Student: The target is the YggU-like protein from leotiomyceta: MSNPAIRLVTAKGRQAPISIQLLCRVKPGVSANRQGIAAVSEDAIELCVAARARDGEANRAVRAVIAEALKVPKSDVEVVKGFKSREKTVSINSISVDKDKTPEEEIELIRIILQESVTR

The starting nanobody is: QVQLQESGGGLVQPGGSLRLSCAASGFPFNLLEMSWVRQAPGEGREWVSSISSNGRRTYYADSVKGRFTIARDNVKNTLYLLMDSLKSDDTAVYYCAKKDYSLGRSKTFDYWGQGTQVTVSS

Predicted complex (target, then binder):
């Protein structure tokens, strides 16, 4: 089974999720007007960033793209795996989820939000 | 394309009842909190009631508690407001509203309907 592109993470001792994790594939070095989310699939969020493939710049651009798409503060967005890789895991922390939704419904809403950023 | 279409308003005497409907399309209605807001002539918009995505939590402005009931049908993508014991102060255009479905904690309402007029007069 492939890892899903969007996961909810629950802290030990808590019943509600505390963060979202996104599995991202990143294409660096695009023009600034092409920066953004390029595609959303079941196994990856495909991103384009203007930053060149050099230390830290791509990671900062990835955080900015995700924060803008989800309309959350950039400080809540962190690259947690794949710092030097085009395949990155991005965490969005300090989230509040609707307890009346199943995890599957919450993931679907997140997917819709990301997909709408593609068509902007 | 997002569409919200309100209906069911009309002229009613004080103490009367009305049921408003809002037909929704073009967005994932069953995943979103929905609200009714109203606007009386010459005044700003006033939040009336909200209902959670699955309908299990409802919220009401103090001015309407005990008289109004919000409901939703997620199969028909329809939001309802059942209004009982209407007063002249309830005269307004009523709009259904959805919140922006971004993950941000501060969300604005998007008002896409034309509204439906409720007039309560003796």
């Amino acid at each position: 089974m492939s890892n899903p592109a969007i996961r909810l993470v629950t802290a030990k001792g808590r019943q509600a999720p505390i963060s979202i994790q996104l599995l991202c594939r990143v294409k660096p070095g695009v023009s600034a007007n092409r920066q953004g989310i390029a595609a959303v699939s079941e196994d990856a969020i495909e991103l384009c960033v203007a930053a060149r493939a050099r230390d830290g710049e791509a990671n900062r651009a990835v955080r900015a793209v995700i924060a803008e798409a989800l309309k959350v503060p950039k400080s809540d967005v962190e690259v947690v795996k794949g710092f030097k890789s085009r395949e990155k895991t991005v965490s969005i922390n300090s989230i509040s989820v609707d307890k009346d939704k199943t995890p599957e419904e919450e993931i679907e809403l997140i997917r819709i939000i990301l997909q709408e950023s593609v068509t902007r | 394309q997002v569409q919200l279409q309100e209906s069911g308003g009309g002229l009613v005497q004080p103490g009367g009842s009305l049921r408003l409907s809002c037909a929704a399309s073009g967005f994932p209605f069953n995943l979103l909190e929905m609200s009714w807001v109203r606007q009386a002539p010459g005044e700003g918009r006033e939040w009336v009631s909200s209902i959670s995505s699955n309908g299990r939590r409802t919220y009401y402005a103090d001015s309407v508690k005990g008289r109004f009931t919000i409901a939703r049908d997620n199969v028909k993508n329809t939001l309802y407001l059942l209004m009982d014991s209407l007063k002249s102060d309830d005269t307004a255009v009523y709009y259904c509203a959805k919140k922006d479905y971004s993950l941000g904690r501060s969300k604005t309402f998007d008002y896409w309907g034309q509204g439906t007029q409720v007039t309560v007069s003796s």

Tutor: Every structure here is computed, so each effect on binding is a prediction rather than a measurement.

Student: How does the binder swap N30R change affinity?

Tutor: It is predicted to raise it. In CDR1, N30 has no steady partner, whereas R30 forms salt bridges with the target's helical E105 and E108. A long, positive side chain seems to suit this acidic patch. This becomes the working design.

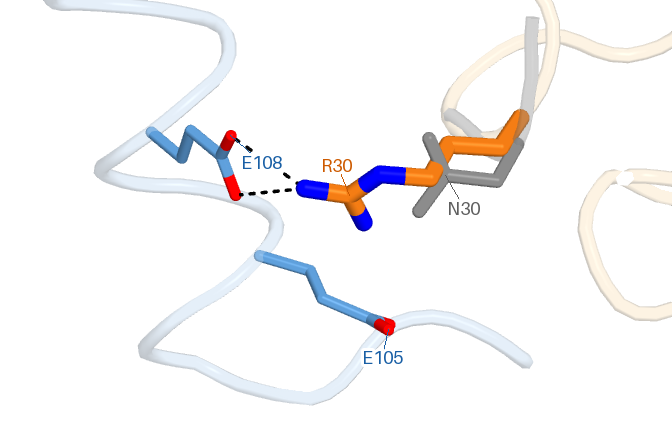
N30R beside target E105 and E108, with the old side chain gray, the new one orange and target residues blue. Throughout, dashed lines are the polar contacts of just the one model drawn; the discussion ignores those that don't recur across predictions.

Student: Is R30N with R105P and S106L at least as good as the working design?

Tutor: No, its predicted binding falls short. The model cannot place it reliably. CDR3 positions 105 and 106 have no steady contacts to lose, so removing R30's salt bridges is a plausible cause.

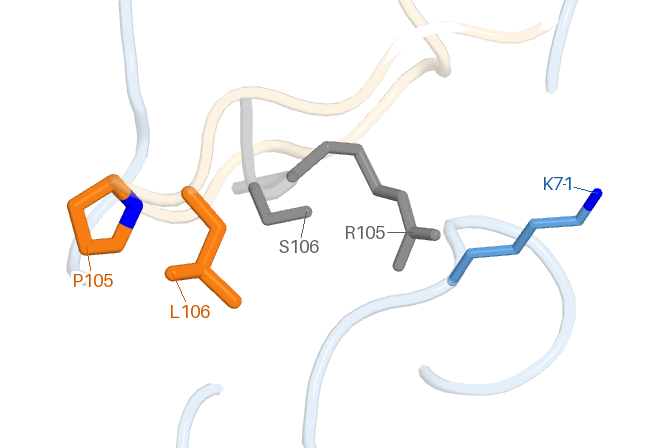
R105P and S106L near target K71, overlaid on the earlier pose.

Student: Do R57Y, D100K and R105Y reduce affinity?

Tutor: No, predicted affinity seems steady, and the working design stays. Y57 in CDR2 still rests against target K99 and D100, shedding both a repulsion and a salt bridge. Binder K100 loses the bridge to target K71, and Y105 grazes target V97. The pose shifts, moving binder Y101 from target E116 to V72 and E106, so gains and losses may cancel.

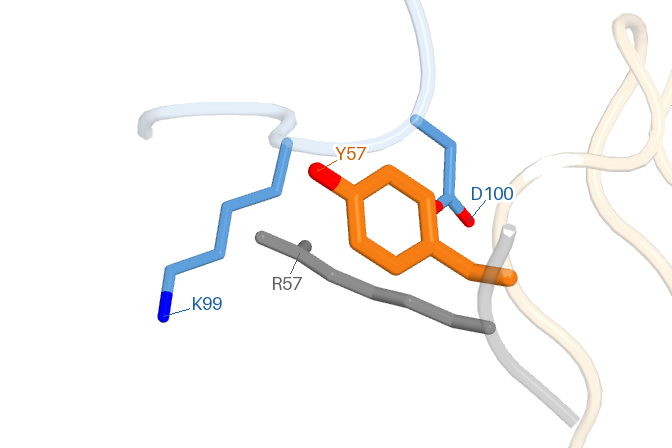
R57Y beside target K99 and D100.

Student: How does N54L with D100G compare with the working design?

Tutor: It falls far short in predicted affinity, with no dependable pose. The swaps remove CDR2 N54's hydrogen bond to the backbone of target D100, and the bridge from the binder's own D100 to target K71. This round cannot separate them.

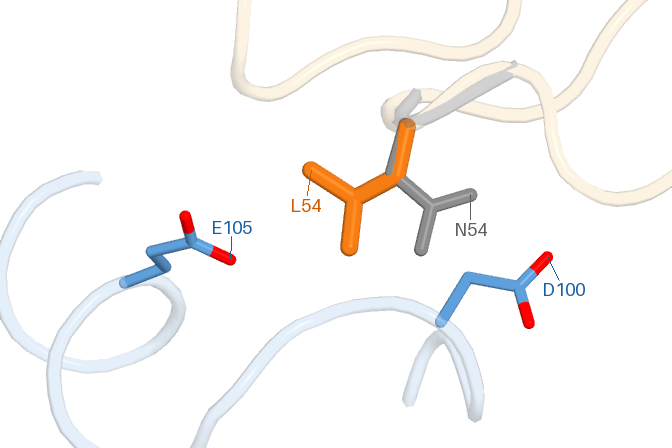
N54L near target D100 and E105, overlaid on the earlier pose.

Student: Do S52P and Y101E leave affinity intact?

Tutor: No, predicted affinity drops, and the placement is uncertain. Binder S52 hydrogen-bonds to target D100, which proline's side chain cannot do. Binder Y101 lies against target I113 and hydrogen-bonds to E116, which might repel a glutamate.

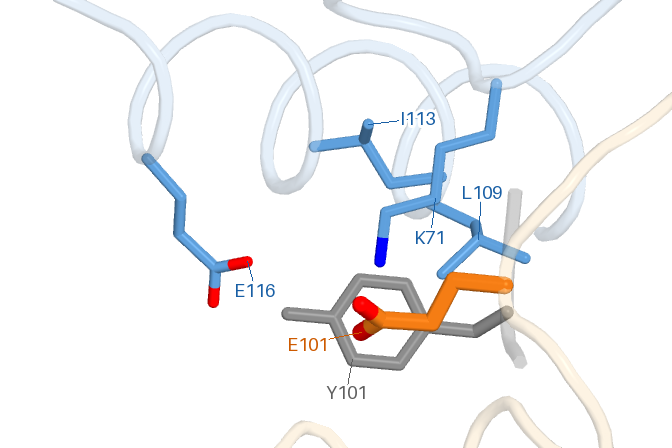
Y101E with target K71, L109, I113 and E116.

Student: What does N54L do alone?

Tutor: It sharply lowers predicted affinity, even without D100G. No convincing pose emerges. A greasy leucine probably fits poorly where asparagine meets the charged target D100 and its backbone.

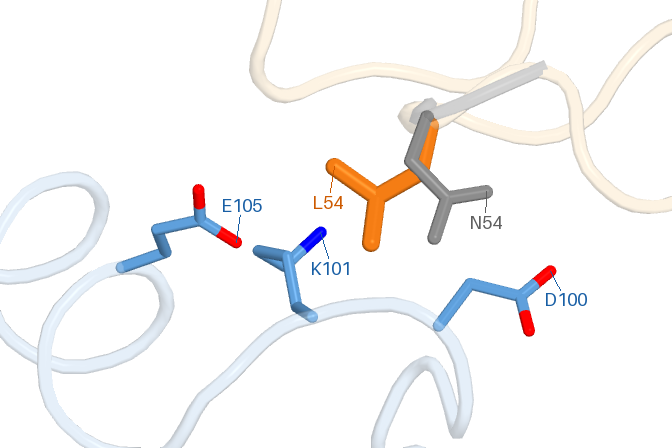
N54L near target D100, K101 and E105, overlaid on the earlier pose.

Student: Does L32F with Y101V clear the working design's bar?

Tutor: No, it is predicted to bind less well. Binder L32 and Y101 normally meet the target helix, at L109 and at I113 and E116 respectively. Phenylalanine may crowd the helix or valine fail to reach it, but there is no trustworthy pose to check.

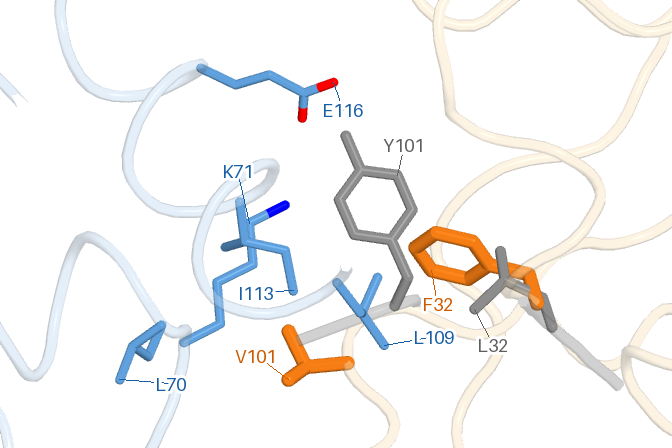
Y101V and L32F with target L70, K71, L109, I113 and E116.

Student: Does L103D reduce affinity?

Tutor: Yes, predicted affinity falls steeply. L103 in CDR3 nestles against target L70 and I110, with a backbone hydrogen bond to L70. The variant finds no clear pose, probably because burying a charge among these hydrophobic residues is costly.

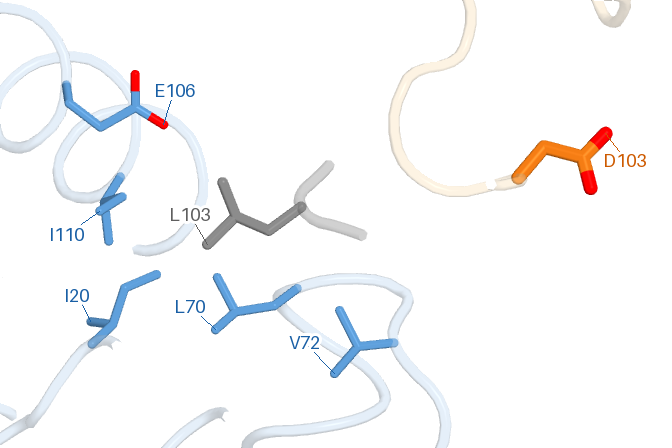
L103D near target I20, L70, V72, E106 and I110, overlaid on the earlier pose.

Student: How does L31Y with S53Y and N54R compare?

Tutor: It trails the working design in predicted affinity. Binder L31 fits against target E105, E108 and L109, while S53 and N54 hydrogen-bond to target D98 and D100. The larger replacements may crowd these sites, though their placement is unresolved.

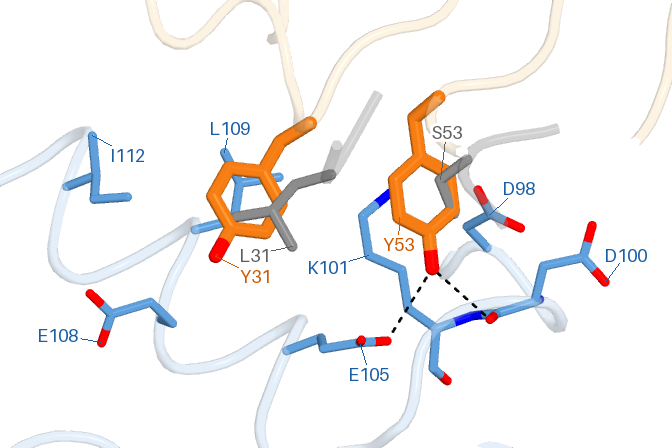
L31Y and S53Y with target residues including D98, E105, E108 and L109.

Student: Is affinity intact after L31I, S52M and R105F?

Tutor: No, the predicted drop is large, with no reliable pose. Isoleucine reshapes a binder residue fitted to the target helix, and methionine removes the hydroxyl that bonds to target D100. Binder R105 has no steady contact to lose, but no swap can be blamed alone.

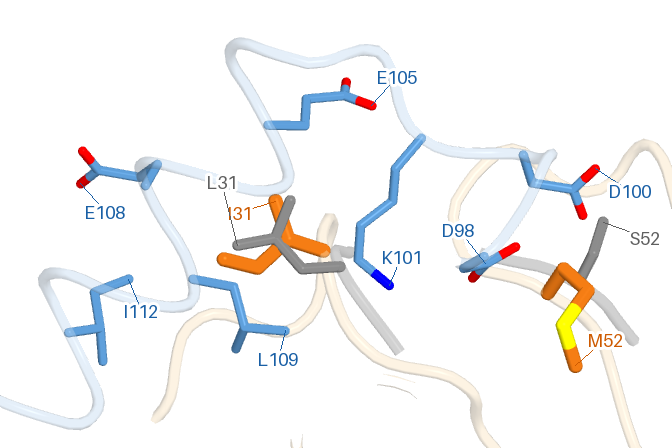
L31I and S52M with target residues including D100, E105, E108 and L109.

Student: How do L31M, N54R and Y101W change affinity?

Tutor: They are predicted to lower it. Together they alter the residues facing target L109, D100 and I113. Added length or bulk may fit poorly, but the pose is too uncertain to say where.

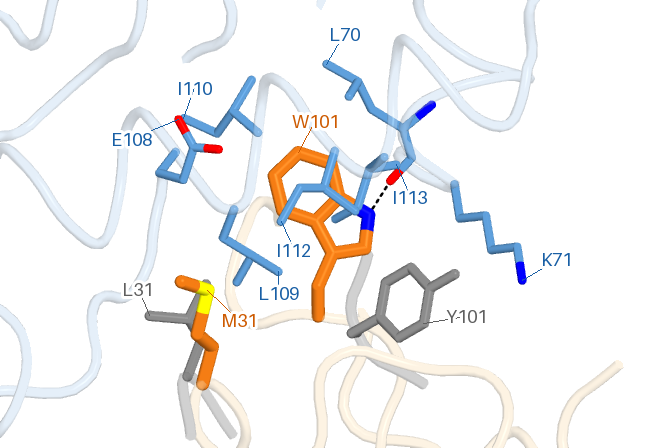
L31M and Y101W with target residues including E108, L109 and I113.

Student: Is S52Y with S102D at least as good as the working design?

Tutor: Yes, it matches it in predicted affinity, though it is not carried forward. Binder Y52 touches target D100 without serine's hydrogen bond, and D102 gives up S102's contact with target K71. Neither lost interaction appears essential.

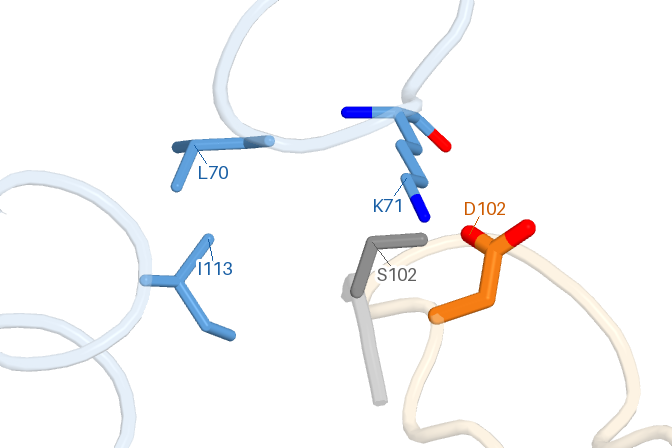
S102D with target L70, K71 and I113.

Student: Do R30N, R56S and S106L weaken binding?

Tutor: Yes, predicted affinity decreases, and the pose is unsettled. Binder R56 and S106 have no steady partners, so suspicion again falls on losing R30's bridges to target E105 and E108, although S106L accompanies both reversals.

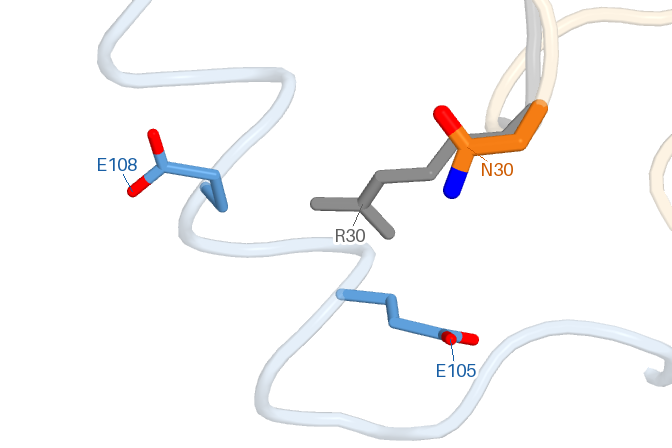
R30N beside target E105 and E108.

Student: How does N54S with Y101L compare with the working design?

Tutor: It outperforms it in predicted affinity, and both swaps are kept. Binder S54 still touches target D100, without the backbone hydrogen bond. L101 retains target I113 but loses E116, and binder D100's bridge to target K71 disappears. These contacts do not explain the gain. They do suggest that N54L suffers from leucine's greasiness or shape more than from a missing bond.

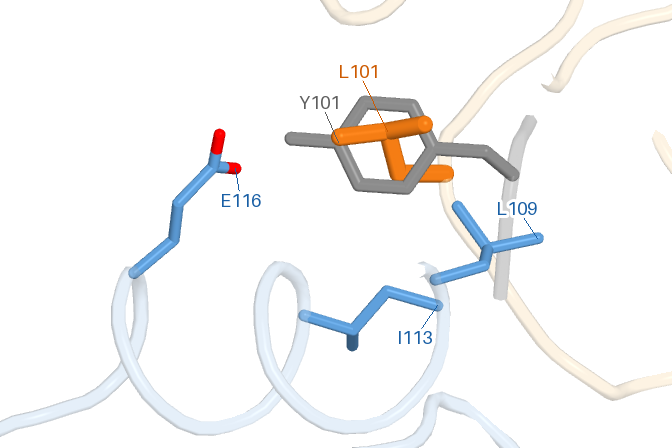
Y101L with target L109, I113 and E116.

Student: Do S102G, S106N and K107L leave affinity unchanged?

Tutor: No, predicted affinity increases, and all three join the working design. In CDR3, previously unengaged position 107 now lays leucine against target K71. G102 only brushes target L70, K71 and I113, where serine rested on K71, and position 106 stays free. Binder G104 gains a backbone hydrogen bond with target K71, and binder R56 a salt bridge with target D100. Glycine may help the loop settle, but its effect is not isolated.

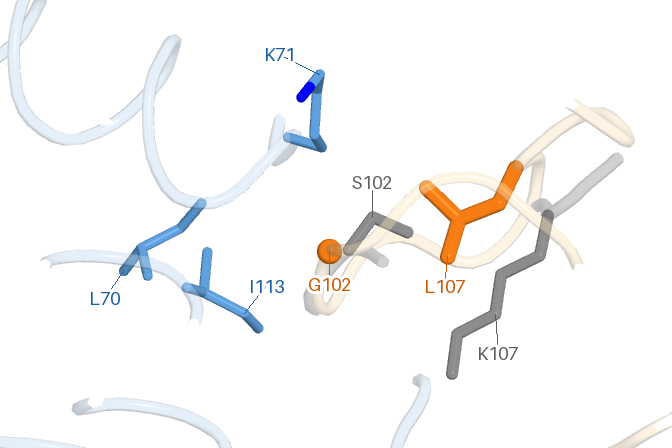
S102G and K107L with target L70, K71 and I113.

Student: How does F109Y change affinity?

Tutor: It is predicted to leave it about the same, so the working design stays. Neither ring at this CDR3 position steadily contacts the target, which probably leaves the added hydroxyl little to do.

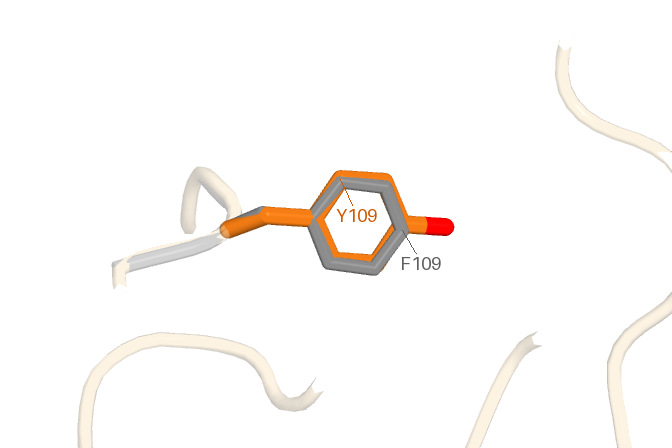
F109Y, with no target residue close enough to draw.

Student: Which design comes out best overall?

Tutor: The one carrying N30R, N54S, Y101L, S102G, S106N and K107L. It is predicted to bind far better than the start, with moderate confidence in its interface. Its sequence is: QVQLQESGGGLVQPGGSLRLSCAASGFPFRLLEMSWVRQAPGEGREWVSSISSSGRRTYYADSVKGRFTIARDNVKNTLYLLMDSLKSDDTAVYYCAKKDLGLGRNLTFDYWGQGTQVTVSS

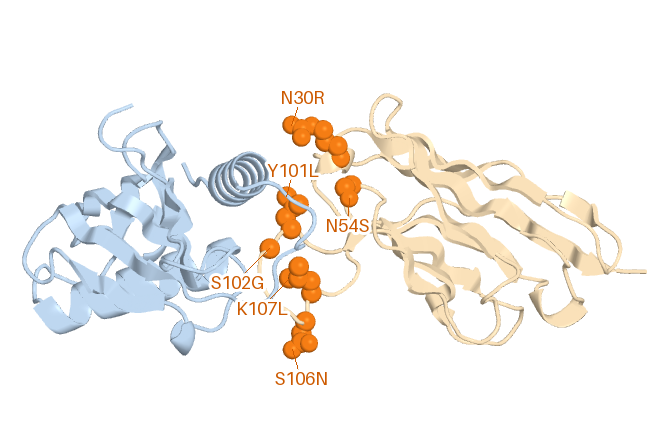
The final complex, with the target pale blue, the binder pale orange and side chains that differ from the start as orange spheres.

Student: What does this target want from a binder?

Tutor: The predictions favor hydrophobic contacts flanked by polar ones. Binder L103 sits against target L70, I110 and I113, while binder P28, L31 and L32 cover the helix around L109 and I112. Arginine at binder position 30 complements that helix's acidic side, bridging to E108 in the final model.

In CDR2, small polar side chains at 52 to 54 suit the target's D98 and D100 loop, supported by binder R56 and R57, though tyrosine at 52 appears tolerated. In CDR3, the favored combination includes L101, G102 and L107, with target K71 held by L107, G104's backbone and a restored bridge from binder D100.

The clearest things to avoid are aspartate at binder position 103 and leucine at 54. Replacing L31 or giving up R30 also looks unfavorable, though those losses come from combined swaps.